# Fitting a nanobody to the omega subunit of RNA polymerase

How does a binder cover a surface where small nonpolar side chains lie among long, charged ones? This mostly helical site on the omega subunit of bacterial DNA-directed RNA polymerase mixes alanine, valine and leucine with arginine, lysine and glutamate. Every structure and binding outcome here is a computer prediction, not a measurement.

Target sequence: MRLEQLTAKALETANIDRYQLAIAVAKRSEELLNGATTKLNVDVKKAKTADIALMEIAEGHITVKGFVNRD

Starting nanobody: EVQLVESGGGVVQPGRSLRLSCAASGFPISNSLMHWVRQAPGKGLEWIGNILTPDLIVYNPSLKSLVTISRDDSTNTLYLQMNSLRAEDTAIYYCARHSFSDPPRFYWGKGTLVTVSS

Predicted complex (target, then binder):
């Protein structure tokens, strides 16, 4: 899947804007870098963790929090 | 050790273009949320934009037509292309890594000065 298609799928699945997605992917990427596991069948040490995080959000494996209007 | 070193600043004439570089070390830029920020003399910080992936680049709406952010993962380098420079673009330009570790923080470079003057 091309990066553009993956980004579009992640935006749709999480129902968030591009700035929110950048934050969510960056945060999850750091968690993976620090030893978090993924449900995806990928080797975290061989792939870019930002790409893994983007795939997780696109597939709905990770819930994006903190962007919901609190009021 | 995280290090960010900006370069490419200097004195340029109005209407010219300039590309700034940010050489990163100690972390892979391809996995990180990177920002460009500037500070004009006597003013506060102005966010220019950020990049996480080549398809996930976000700009300050007031600067979007003037700047382009890109990066080269093979050299671990972030870029800011600026076009049609004006006197009001005179500023110190910083790159920053947005870390979400505990505590969340920004890692800043030392900045590179751009002076737009005739």
């Amino acid at each position: 899947m091309r990066l553009e298609q993956l980004t579009a799928k992640a935006l749709e699945t999480a129902n968030i804007d591009r700035y929110q997605l950048a934050i969510a992917v960056a945060k999850r990427s750091e968690e993976l870098l620090n030893g978090a596991t993924t449900k995806l069948n990928v080797d975290v040490k061989k792939a870019k963790t930002a790409d893994i995080a983007l795939m997780e959000i696109a597939e709905g494996h990770i819930t994006v929090k903190g962007f919901v209007n609190r009021d | 050790e995280v290090q960010l070193v900006e370069s490419g600043g200097g004195v340029v004439q109005p209407g010219r273009s300039l590309r700034l570089s940010c050489a990163a070390s100690g972390f892979p830029i391809s996995n990180s949320l990177m920002h460009w920020v500037r500070q004009a003399p006597g003013k506060g910080l102005e966010w220019i934009g950020n990049i996480l992936t080549p398809d996930l680049i976000v700009y300050n709406p007031s600067l979007k037509s003037l700047v382009t952010i890109s990066r080269d993962d093979s050299t671990n380098t972030l870029y800011l292309q600026m076009n049609s420079l004006r006197a009001e673009d005179t500023a110190i330009y910083y790159c920053a890594r947005h870390s979400f570790s505990d505590p969340p923080r920004f890692y800043w470079g030392k900045g590179t000065l751009v002076t737009v003057s005739s």

Residues are numbered sequentially along each chain, not by an antibody scheme. Each mutant is compared with its parent, the best design so far.

## CDR3 and CDR2 along the target helix

Variant F100D, in CDR3, is predicted to behave as a severely compromised binder. In the parent, Phe100 lies against the target's Ile23, Ala26, Lys27 and Glu30, and its backbone hydrogen-bonds to Glu30. The mutant cannot be placed reliably, plausibly because aspartate removes nonpolar surface and brings negative charge near that glutamate.

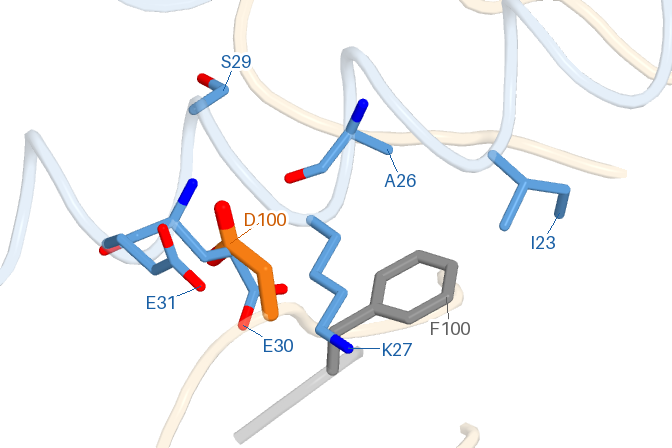
F100D laid onto the parent's pose, with the old side chain gray, the new one orange, and target residues including Ile23, Ala26, Lys27 and Glu30 blue. Here and below, any dashes link polar atoms that lie close in one sampled model; the text counts only contacts that most of the models share.

The CDR2 swap L56S is expected to leave the nanobody binding far less tightly. Leu56 nestles against the target's Arg18, Leu21 and Ala22, whereas the serine mutant has no dependable pose. Serine is probably too short and polar to cover this patch, so leucine stays.

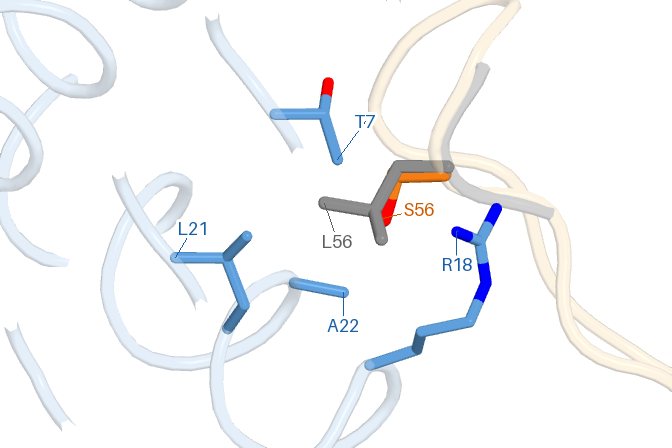
L56S laid onto the parent's pose, near target Arg18, Leu21 and Ala22.

Here's my read on L52V, also in CDR2: a predicted gain in affinity. Valine touches the same target residues as leucine, namely Ala22, Val25 and Ala26, so the contacts alone do not explain the gain. A shorter side chain may simply sit more comfortably against the helix. This mutant becomes the parent.

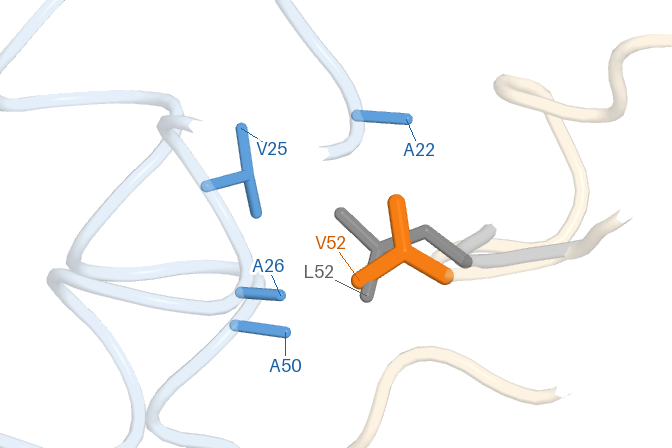
L52V beside target Ala22, Val25, Ala26 and Ala50.

With I57D in CDR2 and F100V in CDR3, the modelled interaction gains strength over the parent. Ile57 only grazes the target's Arg18, while Asp57 makes a salt bridge and a backbone hydrogen bond with it. Val100 keeps the backbone bond to target Glu30 and the packing against Ala26 and Lys27, but gives up packing against Ile23 and Glu30.

Elsewhere, binder Thr53 meets target Ala50, and binder Arg71 no longer sits near the like charge of target Lys48. Binder Leu33 loses target Ile23, and binder Arg97 loses its salt bridge to target Glu30. The new charge pair is an appealing explanation, but neither swap is tested alone. Both carry forward.

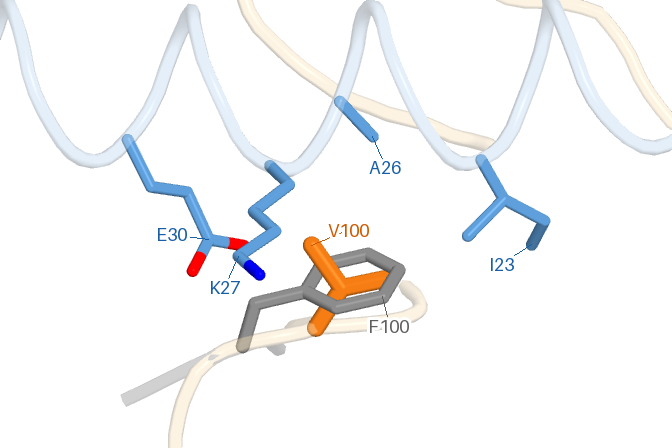
F100V beside target Ile23, Ala26, Lys27 and Glu30.

## Polar side chains in CDR2

Variant D57E behaves in the prediction as a compromised binder. Glu57 keeps the backbone hydrogen bond to target Arg18 but loses the salt bridge. Since the charge is unchanged, geometry is the likely cause: an extra methylene may carry the carboxylate out of position. Asp57 stays.

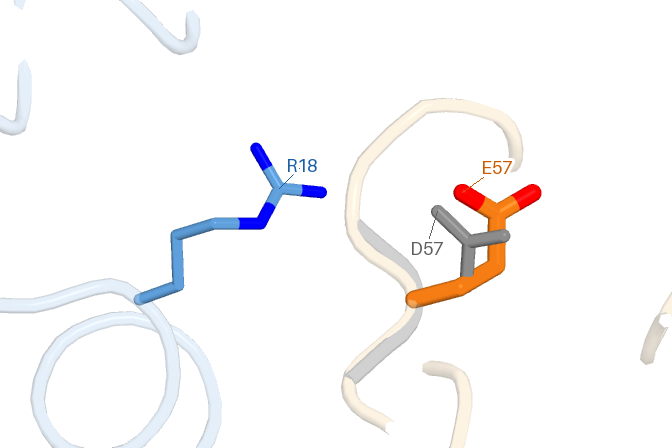
D57E beside target Arg18.

T53M probably leaves the nanobody binding less tightly, as modelled. Thr53 rests against the target's Ala50, whereas methionine reaches Asp51 and Leu54 instead. Those contacts may not repay the loss of Ala50 and the cost of ordering a flexible side chain. The parent keeps threonine.

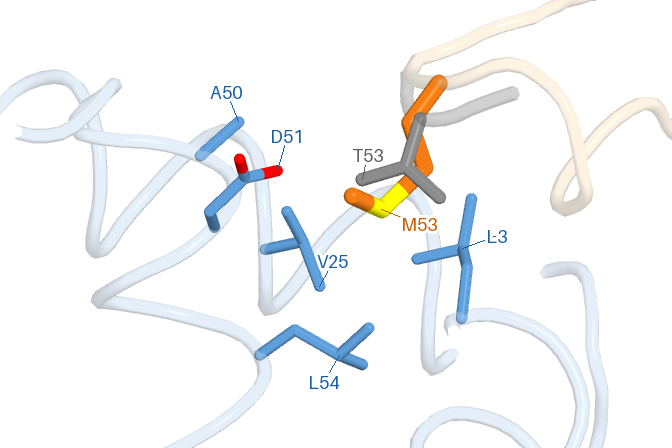
T53M among target residues including Ala50, Asp51 and Leu54.

## Across the three loops

My read on S32Y, in CDR1, is a gain in predicted affinity. Ser32 has no steady partner, but tyrosine lies against the target's Glu30 and Leu33. The surface its ring covers seems to outweigh a lost hydrogen bond between binder Ser99 and target Glu30. Tyr32 joins the parent.

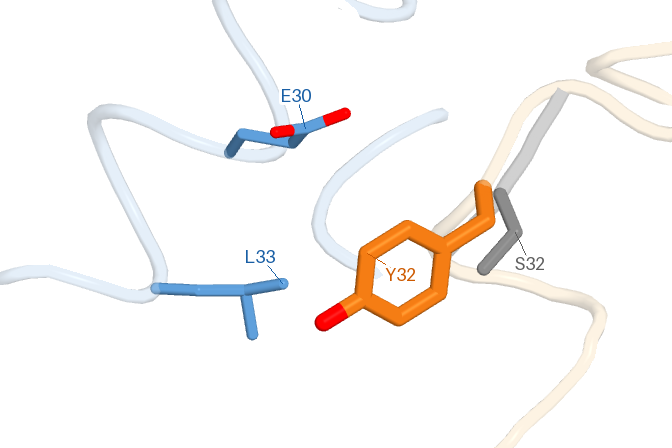
S32Y beside target Glu30 and Leu33.

With L56D in CDR2 and V100I in CDR3, the computed interaction loses a great deal of strength. In the parent, Leu56 covers target Arg18, Leu21 and Ala22, and Val100 meets target Ala26 and Lys27. The mutant has no trustworthy pose to compare. Given L56S, losing leucine is the likelier cause, though isoleucine's effect cannot be separated. Neither swap is kept.

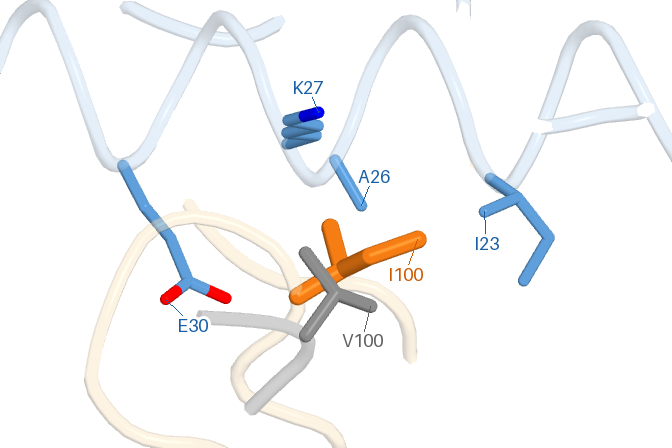
V100I laid onto the parent's pose, near target Ile23, Ala26, Lys27 and Glu30.

Variant D55Y, in CDR2, is predicted to behave much like the parent. Both residues touch the target's Leu3 and Glu4 and make a backbone hydrogen bond to its Arg18. Tyrosine removes a negative charge close to Glu4 without evident benefit, perhaps because water already screens that repulsion. Asp55 stays.

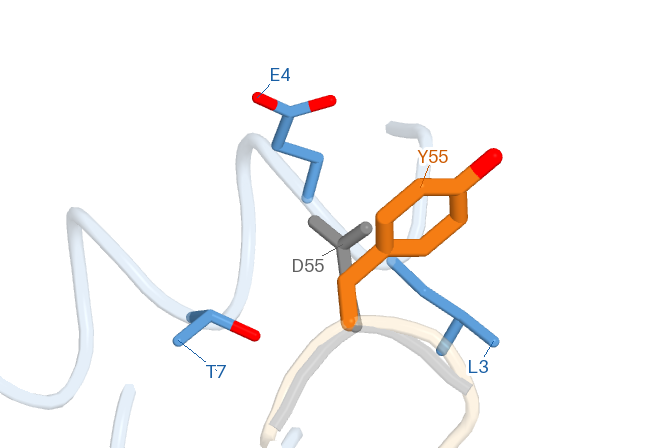
D55Y beside target Leu3, Glu4 and Thr7.

In CDR3, V100K is expected to leave the nanobody binding far less tightly. Valine sits against target Ala26 and Lys27 with its backbone bonded to Glu30, but the mutant settles into no reliable arrangement. A lysine here would plausibly face both repulsion from Lys27 and the cost of burying its charge. Valine remains.

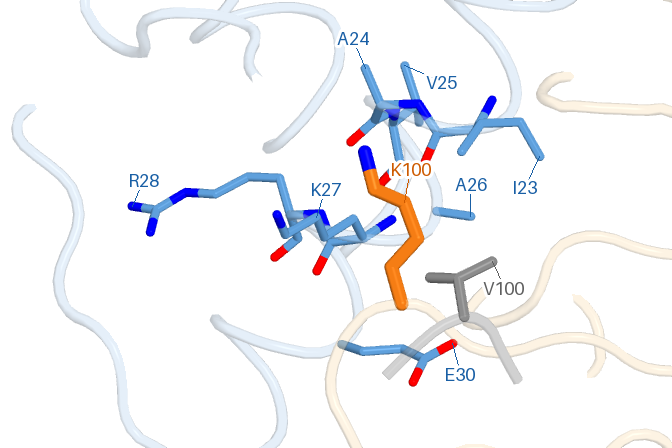
V100K laid onto the parent's pose, near target residues including Ala26, Lys27 and Glu30.

## CDR1 and the target's Lys48 region

Here's my read on S30T: probably a loss in computed affinity. Threonine touches target Lys48 just as serine does, but the binder's framework residue Asp73 stops packing against that lysine. The added methyl group may disturb this neighbouring contact, so the effect could be indirect. Ser30 stays.

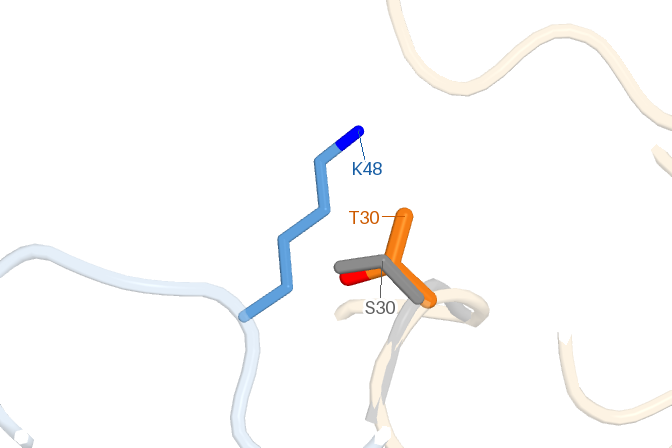
S30T beside target Lys48.

The predicted interaction made by the N31Y mutant loses strength against the parent. Both residues touch target Leu33 and make a backbone hydrogen bond to target Ser29. Asparagine also hydrogen-bonds to the backbone and side chain of target Thr49, and tyrosine exchanges those bonds for contact with Lys48. That appears to be a poor trade, and Asn31 is retained.

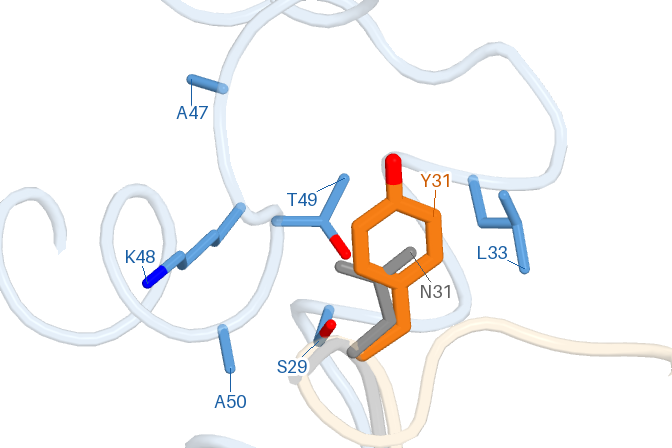
N31Y among target residues including Ser29, Leu33, Lys48 and Thr49.

## The helix face from Arg18 to Glu30 of the target

Variant V52W, in CDR2, is modelled as a badly compromised binder. Val52 fits against target Ala22, Val25 and Ala26, while the tryptophan mutant cannot be positioned with confidence. Together with L52V, this suggests a tight space that penalizes bulk. Valine stays.

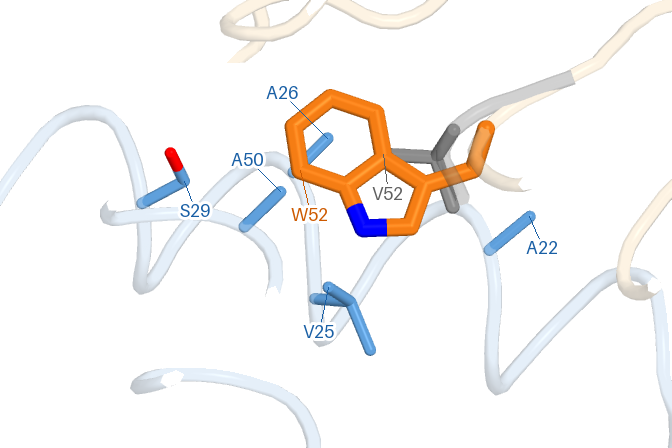
V52W laid onto the parent's pose, near target Ala22, Val25 and Ala26.

S101Y, in CDR3, is predicted to leave the nanobody binding about as tightly. The backbone hydrogen bond to target Glu30 survives, while serine's side-chain bond gives way to tyrosine packing against target Glu30, Glu31 and Asn34. Gain and loss may roughly cancel, and the parent is unchanged.

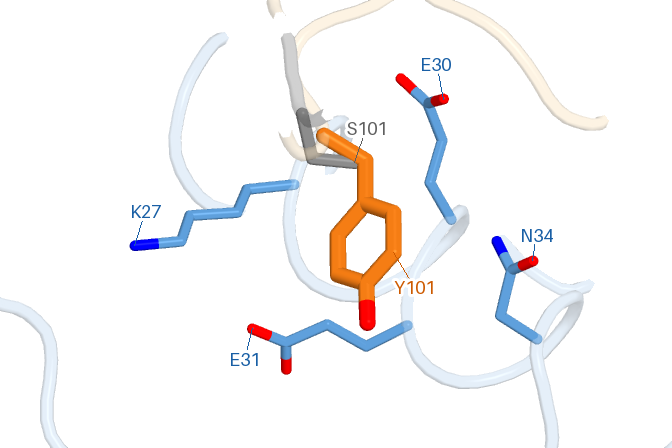
S101Y beside target Lys27, Glu30, Glu31 and Asn34.

My read on V52L with V58E, both in CDR2, is a large loss in predicted affinity. Leu52 keeps valine's contacts and adds target Ala50, while binder Thr53 moves from Ala50 to target Leu3. Val58 lies against target Arg18 and Tyr19, but Glu58 only brushes Tyr19. Binder Trp47 also loses Tyr19, and binder Leu33 loses target Ala26.

Leucine at 52 already trails valine in an earlier parent, and glutamate probably adds harm by disrupting the packing around Tyr19. Their shares are unknown, and neither is kept.

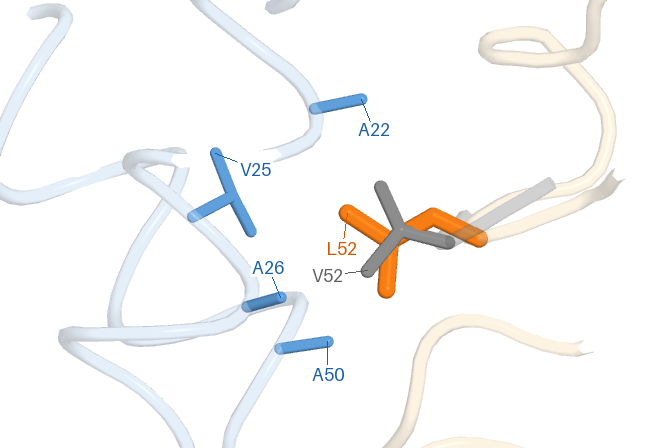
V52L beside target Ala22, Val25, Ala26 and Ala50.

With S99D and V100E in CDR3, the modelled interaction loses much of the parent's strength. Ser99 only skims target Glu30, while Val100 bonds to it through the backbone and touches target Ala26 and Lys27. Neither acidic replacement holds a steady contact. The pose shifts, separating binder Tyr32 from Glu30 and binder Val52 from Ala26. Repulsion from Glu30 is a reasonable inference, though either swap or both could be responsible. The parent stands.

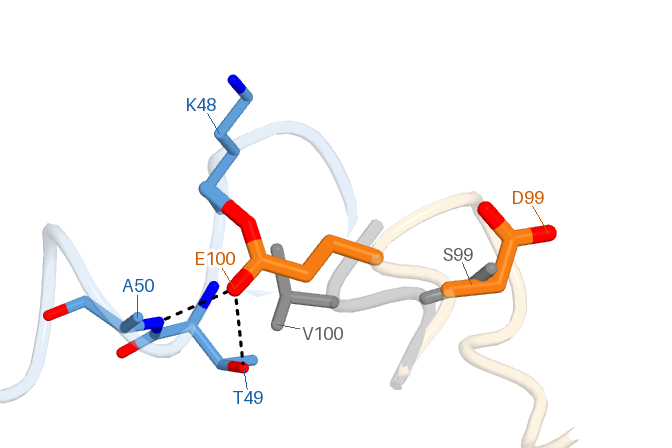
S99D and V100E, with the parent laid onto the mutant's pose, near target Lys48, Thr49 and Ala50.

## What the target asks of a binder

The best design overall carries S32Y, L52V, I57D and F100V. It is predicted to bind far better than the start, with a confidently modelled interface.

Final sequence: EVQLVESGGGVVQPGRSLRLSCAASGFPISNYLMHWVRQAPGKGLEWIGNIVTPDLDVYNPSLKSLVTISRDDSTNTLYLQMNSLRAEDTAIYYCARHSVSDPPRFYWGKGTLVTVSS

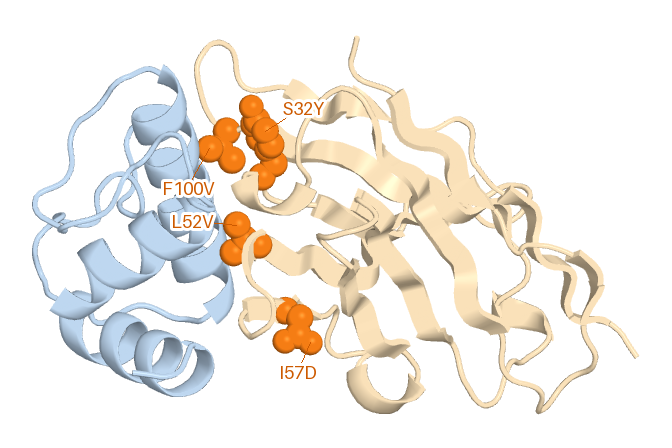
The whole final complex, with the target pale blue, the binder pale orange, and side chains that differ from the start as orange spheres.

The predictions favor a nonpolar centre with closely matched side chains. Compact Val52 faces target Ala22, Val25 and Ala26, Leu56 covers target Leu21 and Ala22, Val58 and Trp47 meet target Tyr19, and Val100 rests against target Ala26 and Lys27.

Around that centre, they favor short polar residues: Asp57 paired with target Arg18, Asn31 bonded to target Thr49, Thr53 against target Ala50, and Ser30 with Asp73 at target Lys48. An aromatic ring helps at binder position 32, where it reaches target Glu30 and Leu33, whereas positions 55 and 101 accept tyrosine without a clear gain.

On the binder, the predictions argue against charge at 100, small polar or acidic residues at 56, extra bulk at 30, 31, 52 and 53, a longer acid at 57, and probably an acid at 58.